Mutational analysis of a nanobody against a Terrabacteria ATP-binding protein

The target is an ATP-binding protein from the Terrabacteria group, or possibly one domain of it.

Target sequence: MTTEASRMTRGKGPRVVVVGPCASGKTTLVENLKSVGVDARVSGQEHSAIRNLWQRLEPDVLIALDLDLETLRERRYPTWSAGLYDVQHRRLEEAFEAADVTIDTSETPEEDVLEVALAVIAHYRASSE

Starting nanobody, numbered sequentially along the chain: QVKLEESGGGSVQAGGSLRLSCAASGHSILDKSVGWFRQVPGKEREGVARIIVILSKTWYADSVRDRFTISQDNAKNTVYLQMNSLKLEDTAIYYCTLGDVSLGPGPSIGEVWGQGTQVTVSS

Structure prediction before any mutation:
């Protein structure tokens, strides 16, 4: 039962789900959030034709990471086609619309991505009290 | 639908001050990057200031550092640009923009833009 009492016992923080295309840094952010005690999960939404697969993880906070095609190619997949990039973004469309924040990781260092994520989580906690 | 409305522009003598407002409707500014750009007609847009609202973290172009201050009023869903010690070269059309959070060096270019407000500085 998810009631007022349930909200009062969330001392550790919300369920955080991270989405984004390949090479956007989802795994790194989740590992960093876990290291400070946050219940964080990666969603494989970019690989799913089921547009709302991310909802099965029951996020309290949804964080979207994005990057441009040039950065994706520089980071990991030099020959990634524009078509595959577009397919992943279409798969992510509902998640991006629902996200509590979208962070452009093309020019945002990992520590700054974490800083934004923690601020969003803190805002959620304050609003839930 | 997200909309931005700039206001507060006008004419002022050099050394004077103006405060620009960028009011957002249709979406909260809290999870966004809000930036100010300016453009002299016929020239490229120039980034002036930016704020990452949830962090209250600011950036300023060197040409305006220490003279301009960007700030926010989350209750009014509005970002401000306080412009002090105005110079003739500050004459431009000023635009606000709203987009995804980006913490890279320099200004943030957003997806949503206002219509602009004219600032004219005279001697």
């Amino acid at each position: 039962m998810t009631t007022e009492a349930s909200r009062m016992t969330r001392g550790k923080g919300p369920r955080v789900v991270v989405v984004g295309p390949c090479a956007s840094g989802k795994t790194t952010l989740v590992e960093n959030l876990k290291s400070v005690g946050v219940d964080a999960r990666v969603s494989g939404q970019e690989h799913s034709a089921i547009r709302n697969l991310w909802q099965r993880l029951e996020p309290d906070v949804l964080i979207a990471l994005d990057l441009d095609l040039e950065t994706l190619r520089e980071r990991r997949y030099p020959t990634w086609s524009a078509g595959l990039y577009d397919v992943q973004h279409r798969r992510l469309e509902e998640a991006f619309e629902a996200a509590d924040v979208t962070i452009d990781t093309s020019e945002t260092p990992e520590e700054d991505v974490l800083e934004v994520a923690l601020a969003v989580i803190a805002h959620y906690r304050a609003s839930s009290e | 639908q997200v909309k931005l409305e700039e206001s507060g522009g006008g004419s002022v003598q050099a050394g004077g001050s103006l405060r620009l407002s960028c009011a957002a409707s249709g979406h909260s500014i809290l999870d966004k990057s809000v930036g100010w750009f300016r453009q002299v007609p016929g020239k490229e847009r120039e980034g002036v200031a930016r704020i990452i609202v949830i962090l209250s973290k600011t950036w300023y172009a060197d040409s305006v550092r220490d003279r301009f201050t960007i700030s926010q009023d989350n209750a009014k869903n509005t970002v401000y640009l306080q412009m002090n010690s105005l110079k003739l070269e500050d004459t431009a059309i000023y635009y606000c923009t709203l987009g995804d959070v980006s913490l890279g060096p320099g200004p943030s270019i957003g997806e949503v833009w206002g219509q602009g407000t004219q600032v004219t500085v005279s001697s």

All structures and binding effects here are computed predictions, and experiments might show otherwise.

The first variant carries L55P in CDR2, and the predicted interaction is badly undermined. Leu55 rests on Glu115 and Val116 of a target helix, whereas the proline variant cannot be placed reliably. Proline probably both shrinks that contact and constrains the loop backbone.

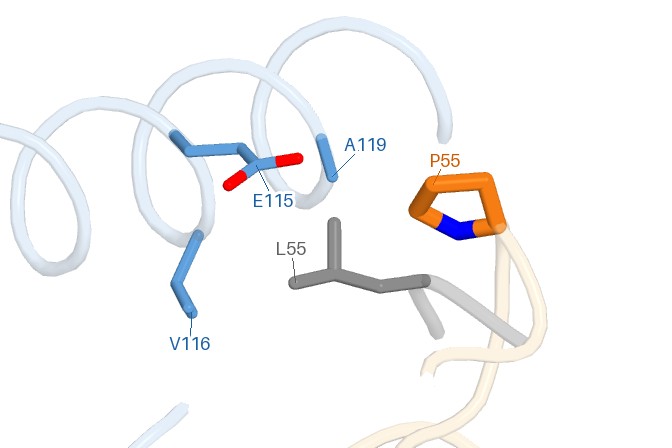
L55P overlaid on the earlier pose near target Glu115, Val116 and Ala119, with the old side chain gray, the new one orange and target residues blue. The close-ups each come from a single predicted structure, whose polar contacts are dashed; some don't hold up in repeat predictions, and the text doesn't count them.

L30A/D100G appears to compromise modelled binding. Leu30 originally lies against target His123 and Asp100 against target Thr102, and trimming both leaves no well-defined complex. Lost packing or a looser CDR3 could be responsible.

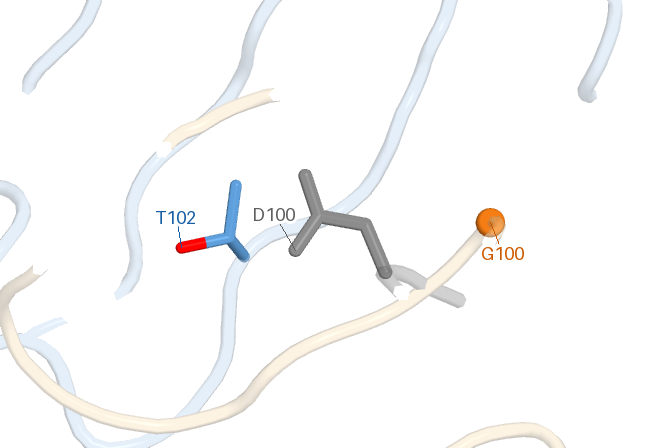
D100G overlaid on the earlier pose, beside target Thr102.

According to the structural model, V101Y sharply decreases binding. The nanobody's Val101 pairs its backbone with Thr102 and Asp104 of a target strand while packing against target Val116. No convincing pose emerges with tyrosine, whose ring is probably too large to fit between strand and helix.

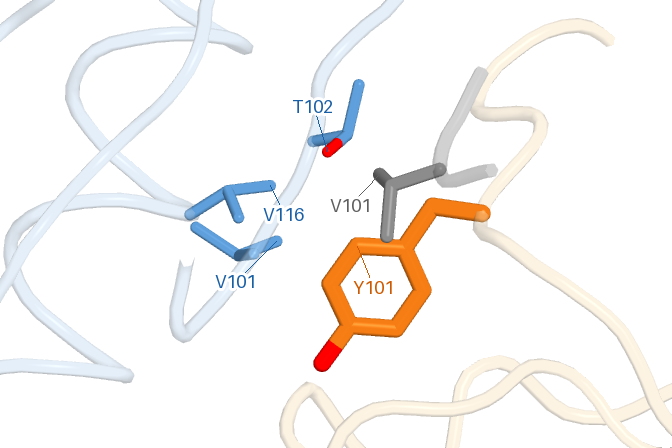
V101Y with target Val101, Thr102 and Val116.

With D100P, the predicted interaction is reinforced. Proline keeps the contact with target Thr102 and removes a carboxylate that sits close to target Asp66, so relief of charge repulsion is the likely benefit. This becomes the best design so far.

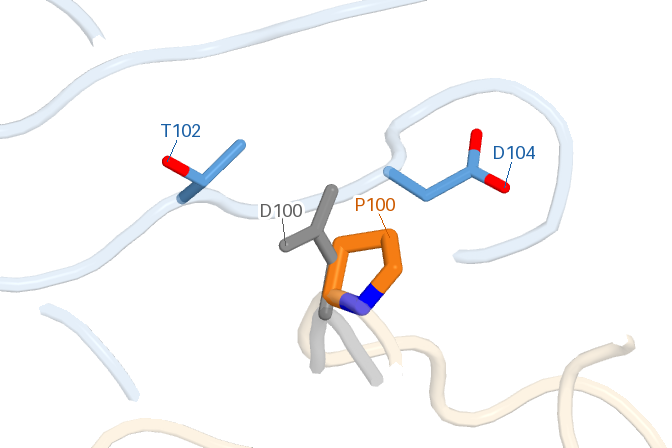
D100P beside target Thr102 and Asp104.

P100N/S102P appears to compromise computed binding severely. Pro100 lies on target Thr102, and Ser102 only grazes target Asp104, Glu107 and Thr108; with both replaced, the binding mode is uncertain. The mutations flank the nanobody's Val101 and may distort its backbone pairing, though neither can be blamed alone.

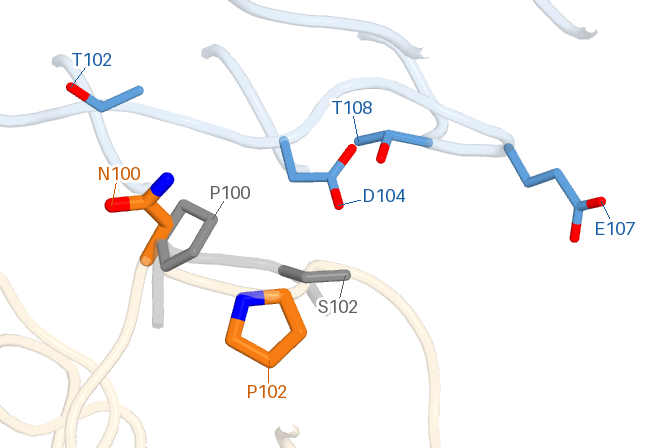
P100N/S102P with target Thr102, Asp104, Glu107 and Thr108.

In the model, D31F in CDR1 greatly increases binding. Asp31 touches only target Val101, while phenylalanine reaches target Asp100, Val101, Val120 and His123. An aromatic ring presumably suits this partly hydrophobic patch much better than a carboxylate that is costly to bury. The nanobody's Ile54 gives up its contact with target Val120, and D31F is carried forward alongside D100P.

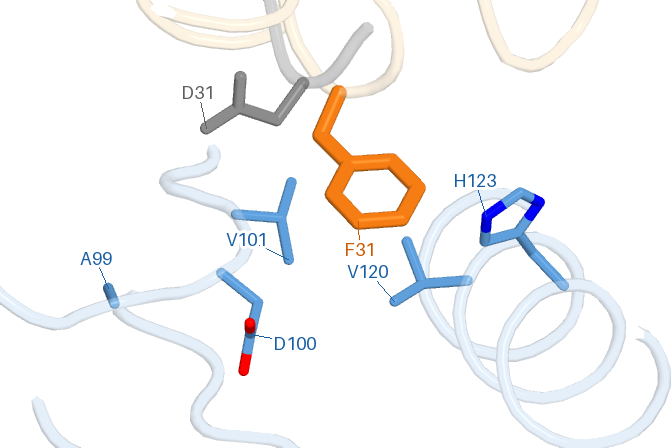
D31F among target Ala99, Asp100, Val101, Val120 and His123.

Due to L55I/L103I, the modelled interaction is strengthened. Ile55 retains the packing on target Glu115 and Val116, while residue 103 exchanges its contacts with target Thr108 and Asp112 for a backbone hydrogen bond to target Glu107. Elsewhere in the nanobody, Ile52 meets target Val116, Lys57 moves its salt bridge from target Glu115 to Asp112, and Phe31 leaves target Asp100. The gain may reflect this resettling and cannot be assigned to either mutation. Both join the best design so far.

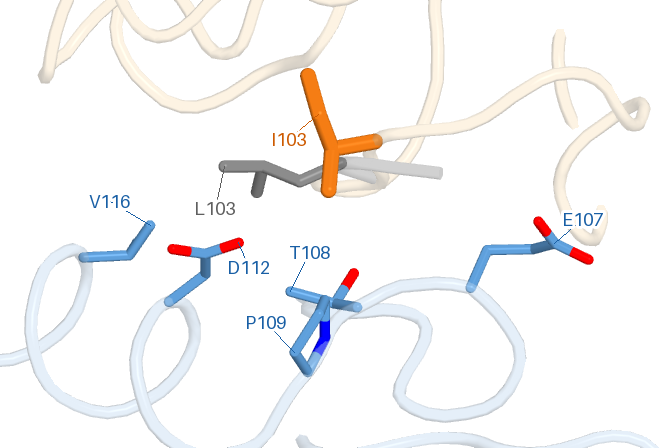
L103I with target Glu107, Thr108, Pro109, Asp112 and Val116.

I103F appears neutral in the prediction. Phenylalanine keeps the backbone bond to target Glu107 and adds packing on target Pro109, while Ile52 loses touch with target Val116. These changes may offset each other, and Ile103 stays.

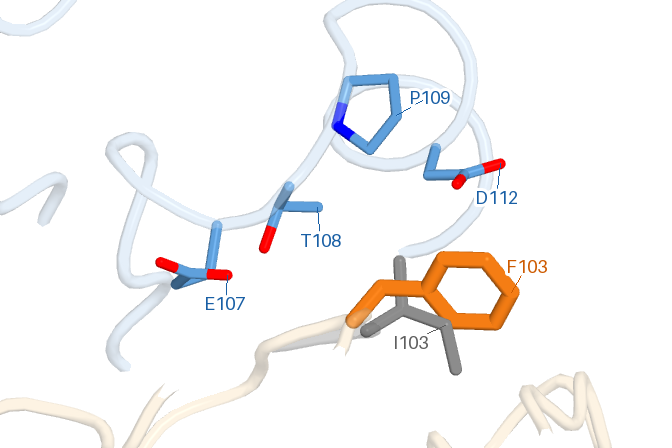
I103F near target Glu107, Thr108, Pro109 and Asp112.

According to the model, I109L leaves binding essentially unaffected. Ile109 leans on target Asp68, whereas leucine finds no lasting partner. The nanobody's Arg50 gains a salt bridge to target Glu107, Ser108 trades its hydrogen bond to target Asp104 for packing there and a backbone bond to Glu107, and Ile52 leaves target Val116. The exchange seems even and is not kept.

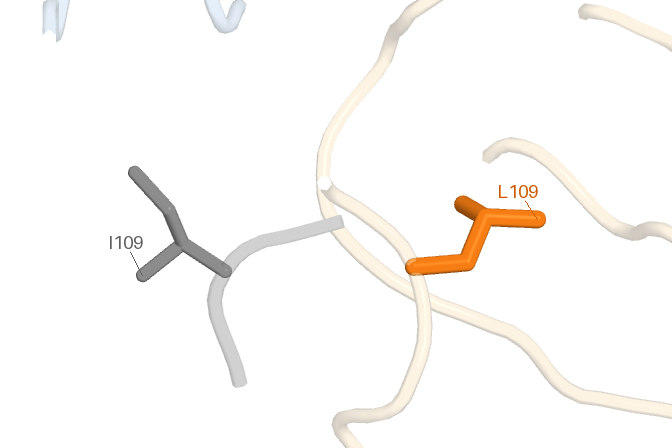
I109L with the earlier nanobody overlaid on the new pose and no target residue near enough to draw.

With K57Y/I103K, the predicted interaction is undermined. Tyr57 makes no persistent contact in place of the Lys57 salt bridge to target Asp112. Lys103 takes over that bridge and contacts target Thr108, but loses the backbone bond to target Glu107. Hydrogen bonds from the nanobody's Val101 to target Thr108 and from Ser108 to target Asp104 also disappear. Relocating the charge apparently does not compensate, although the two mutations' effects cannot be separated.

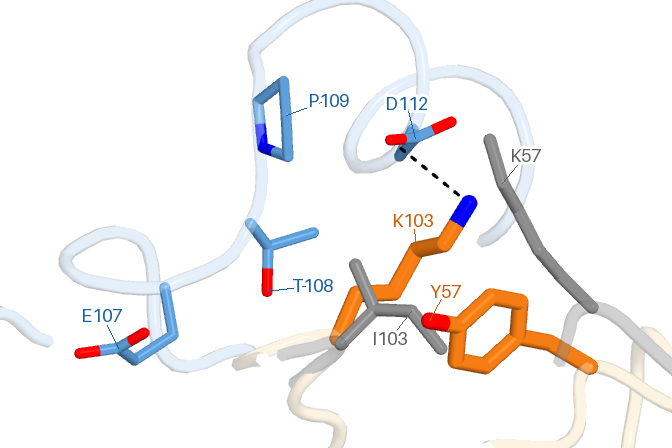
K57Y/I103K with target Glu107, Thr108, Pro109 and Asp112.

I54F appears to weaken modelled binding drastically. Ile54 sits on target Ala119, and phenylalanine extends to target Val116 as well. However, Ile52 and Ile55 both lose Val116, and Ile55 also loses target Glu115. The ring probably crowds its CDR2 neighbours off the helix, a cost that new Ile103 contacts with target Thr108 and Asp112 do not repay.

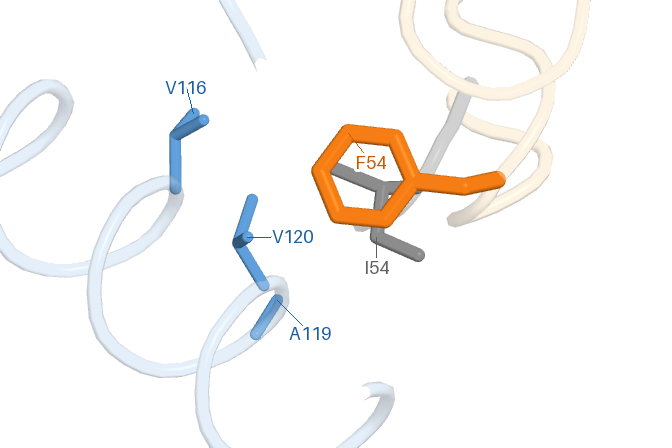
I54F against target Val116, Ala119 and Val120.

The model has I54Q greatly decreasing binding too. Glutamine leaves target Ala119 and merely brushes target His123, while CDR3 loses backbone hydrogen bonds to target Glu107 and Thr108. Together, the two substitutions suggest that position 54 needs a side chain that is both nonpolar and compact.

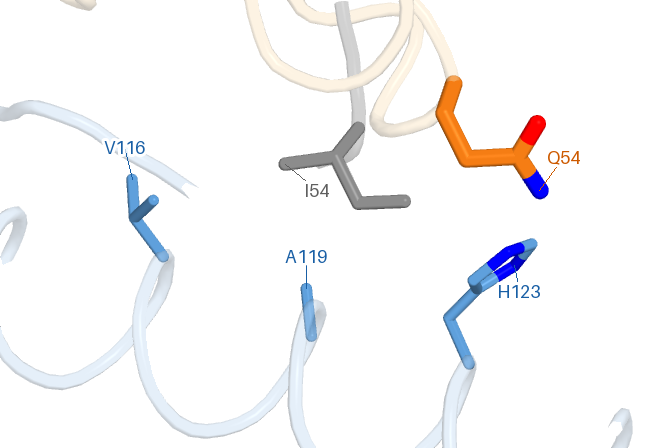
I54Q with target Val116, Ala119 and His123.

Due to L30K/G104T, the computed interaction is much weaker. Lys30 retains little of leucine's packing on target His123, while Thr104 hydrogen-bonds to target Glu107, which glycine hardly reaches. The nanobody's Ile52, Ser108 and Ile109 also lose contacts. Either the charge in CDR1 or the loss of glycine's flexibility in CDR3 could outweigh the new bond.

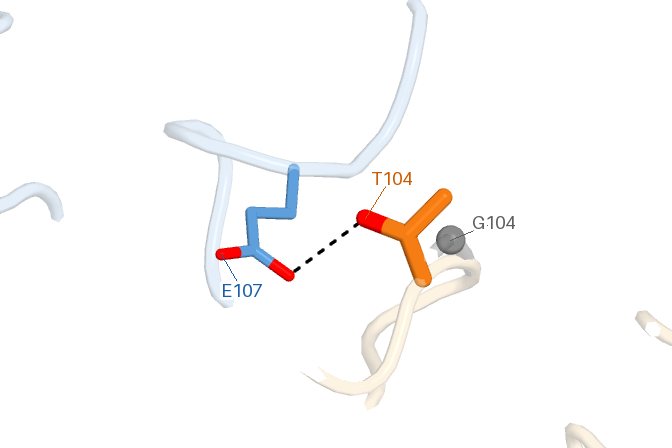
G104T beside target Glu107.

P100F appears to make no real difference to predicted binding. Phenylalanine lies on target Thr102 just as proline does, although Ile109 slips off target Asp68. This suggests that the earlier gain at position 100 owes more to removing aspartate than to proline's rigidity. Pro100 is retained.

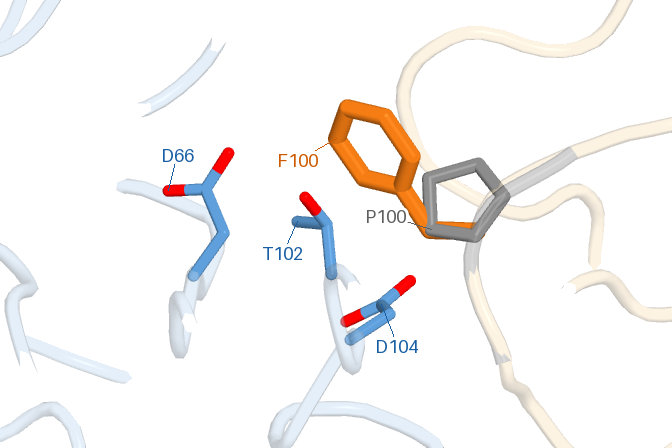
P100F with target Asp66, Thr102 and Asp104.

In the structural model, S108H leaves binding about where it is. Serine hydrogen-bonds to target Asp104, histidine only skims it, and the contact of Ile109 with target Asp68 is again lost. Neither interaction seems essential, and Ser108 stays.

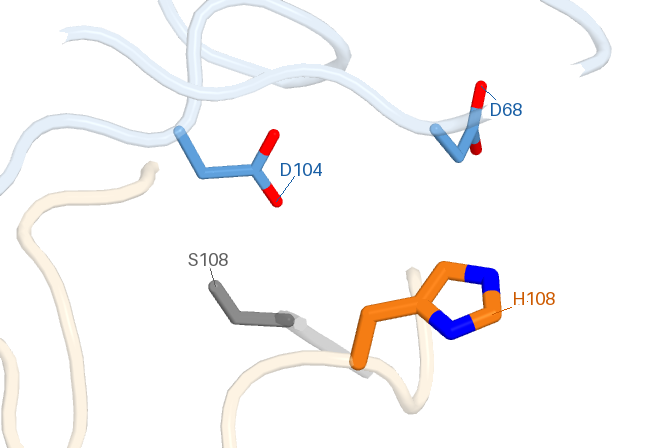
S108H near target Asp68 and Asp104.

With P107G/S108R, the predicted interaction is undisturbed. Residue 107 has no stable contact either way, while Arg108 replaces serine's hydrogen bond with salt bridges to target Asp66 and Asp104, and Ile109 leaves target Asp68. The contacts do not explain the lack of gain, though desolvation or a more flexible loop might. The pair is not adopted.

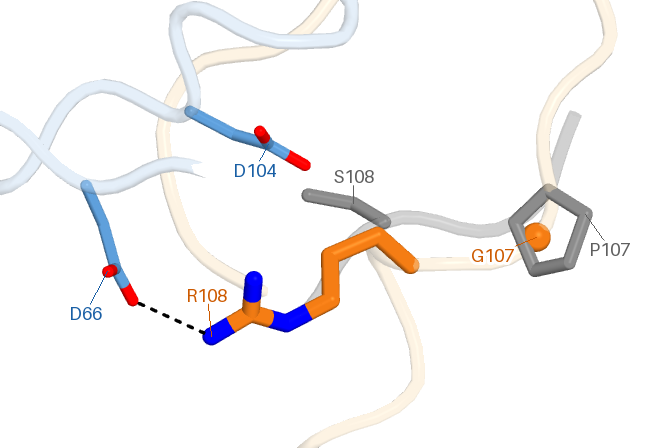
P107G/S108R with target Asp66 and Asp104.

I103R appears neutral for computed binding. Arginine preserves the backbone bond to target Glu107 and adds a salt bridge to target Asp112. Lys57 gains one to target Glu115, while Ile109 loses target Asp68. Surface ion pairs compete with water, which may be why these add so little, and Ile103 remains.

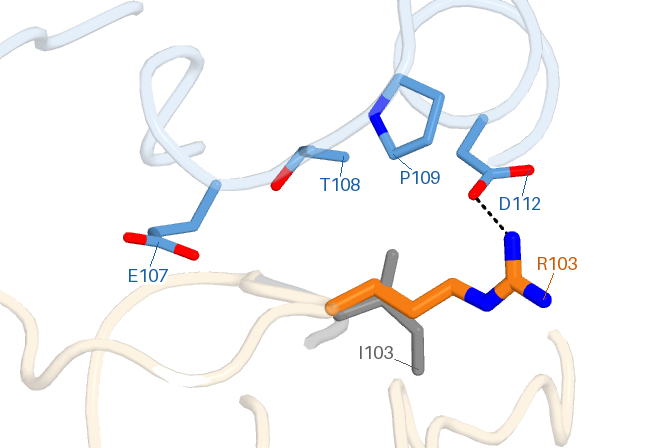
I103R near target Glu107, Thr108, Pro109 and Asp112.

According to the model, I109E leaves binding much the same and is not kept. Glutamate gives up isoleucine's contact with target Asp68 without forming another, while Ser108 settles against target Asp104. As with leucine, the result suggests that position 109 contributes little.

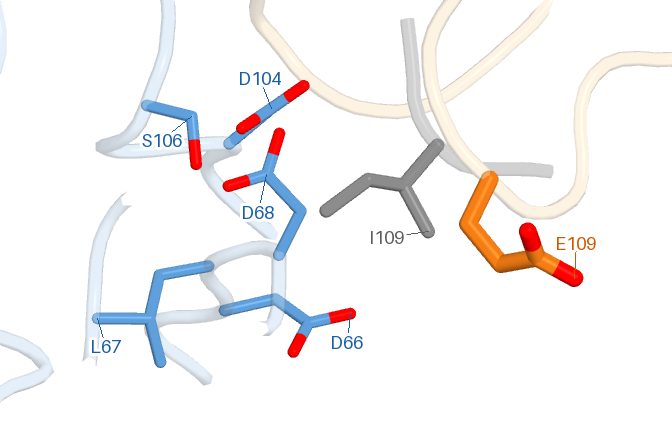
I109E with target Asp66, Leu67, Asp68, Asp104 and Ser106.

The best design overall is D31F/L55I/D100P/L103I, which has a confidently modelled interface and is predicted to bind far better than the starting nanobody.

Final sequence: QVKLEESGGGSVQAGGSLRLSCAASGHSILFKSVGWFRQVPGKEREGVARIIVIISKTWYADSVRDRFTISQDNAKNTVYLQMNSLKLEDTAIYYCTLGPVSIGPGPSIGEVWGQGTQVTVSS

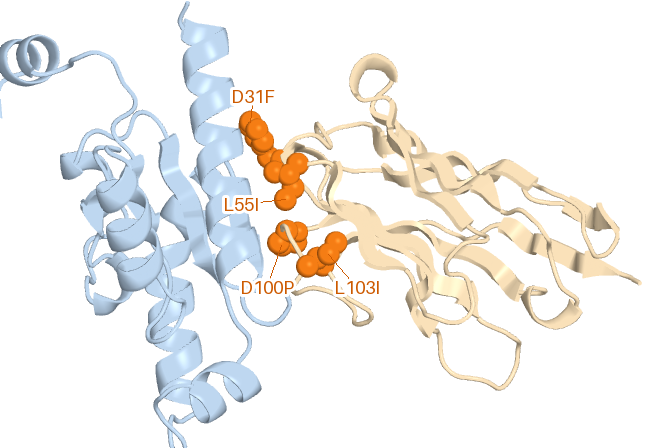
The final complex, with the target pale blue, the nanobody pale orange and the side chains that differ from the start as orange spheres.

For this target, the predictions favor nonpolar coverage of the helix face running from Val116 to His123, together with backbone pairing along the neighbouring strand. On the nanobody, that means an aromatic ring at 31, compact aliphatic side chains at 54 and 55, and valine at 101. Position 100, near target Asp66, does better with proline or phenylalanine than with aspartate. Leu30, Gly104 and a Lys57 that pairs with target Asp112 seem worth keeping, though the evidence comes only from double mutations. Position 103 accepts isoleucine, phenylalanine or arginine, all of which keep the backbone bond to target Glu107.

The predictions disfavor bulky rings at nanobody positions 54 and 101, polar glutamine at 54, and proline at 55 or possibly 102. Positions 107 to 109 tolerate the changes tried, and extra salt bridges from CDR3 to the target's acidic residues bring no clear gain in predicted binding.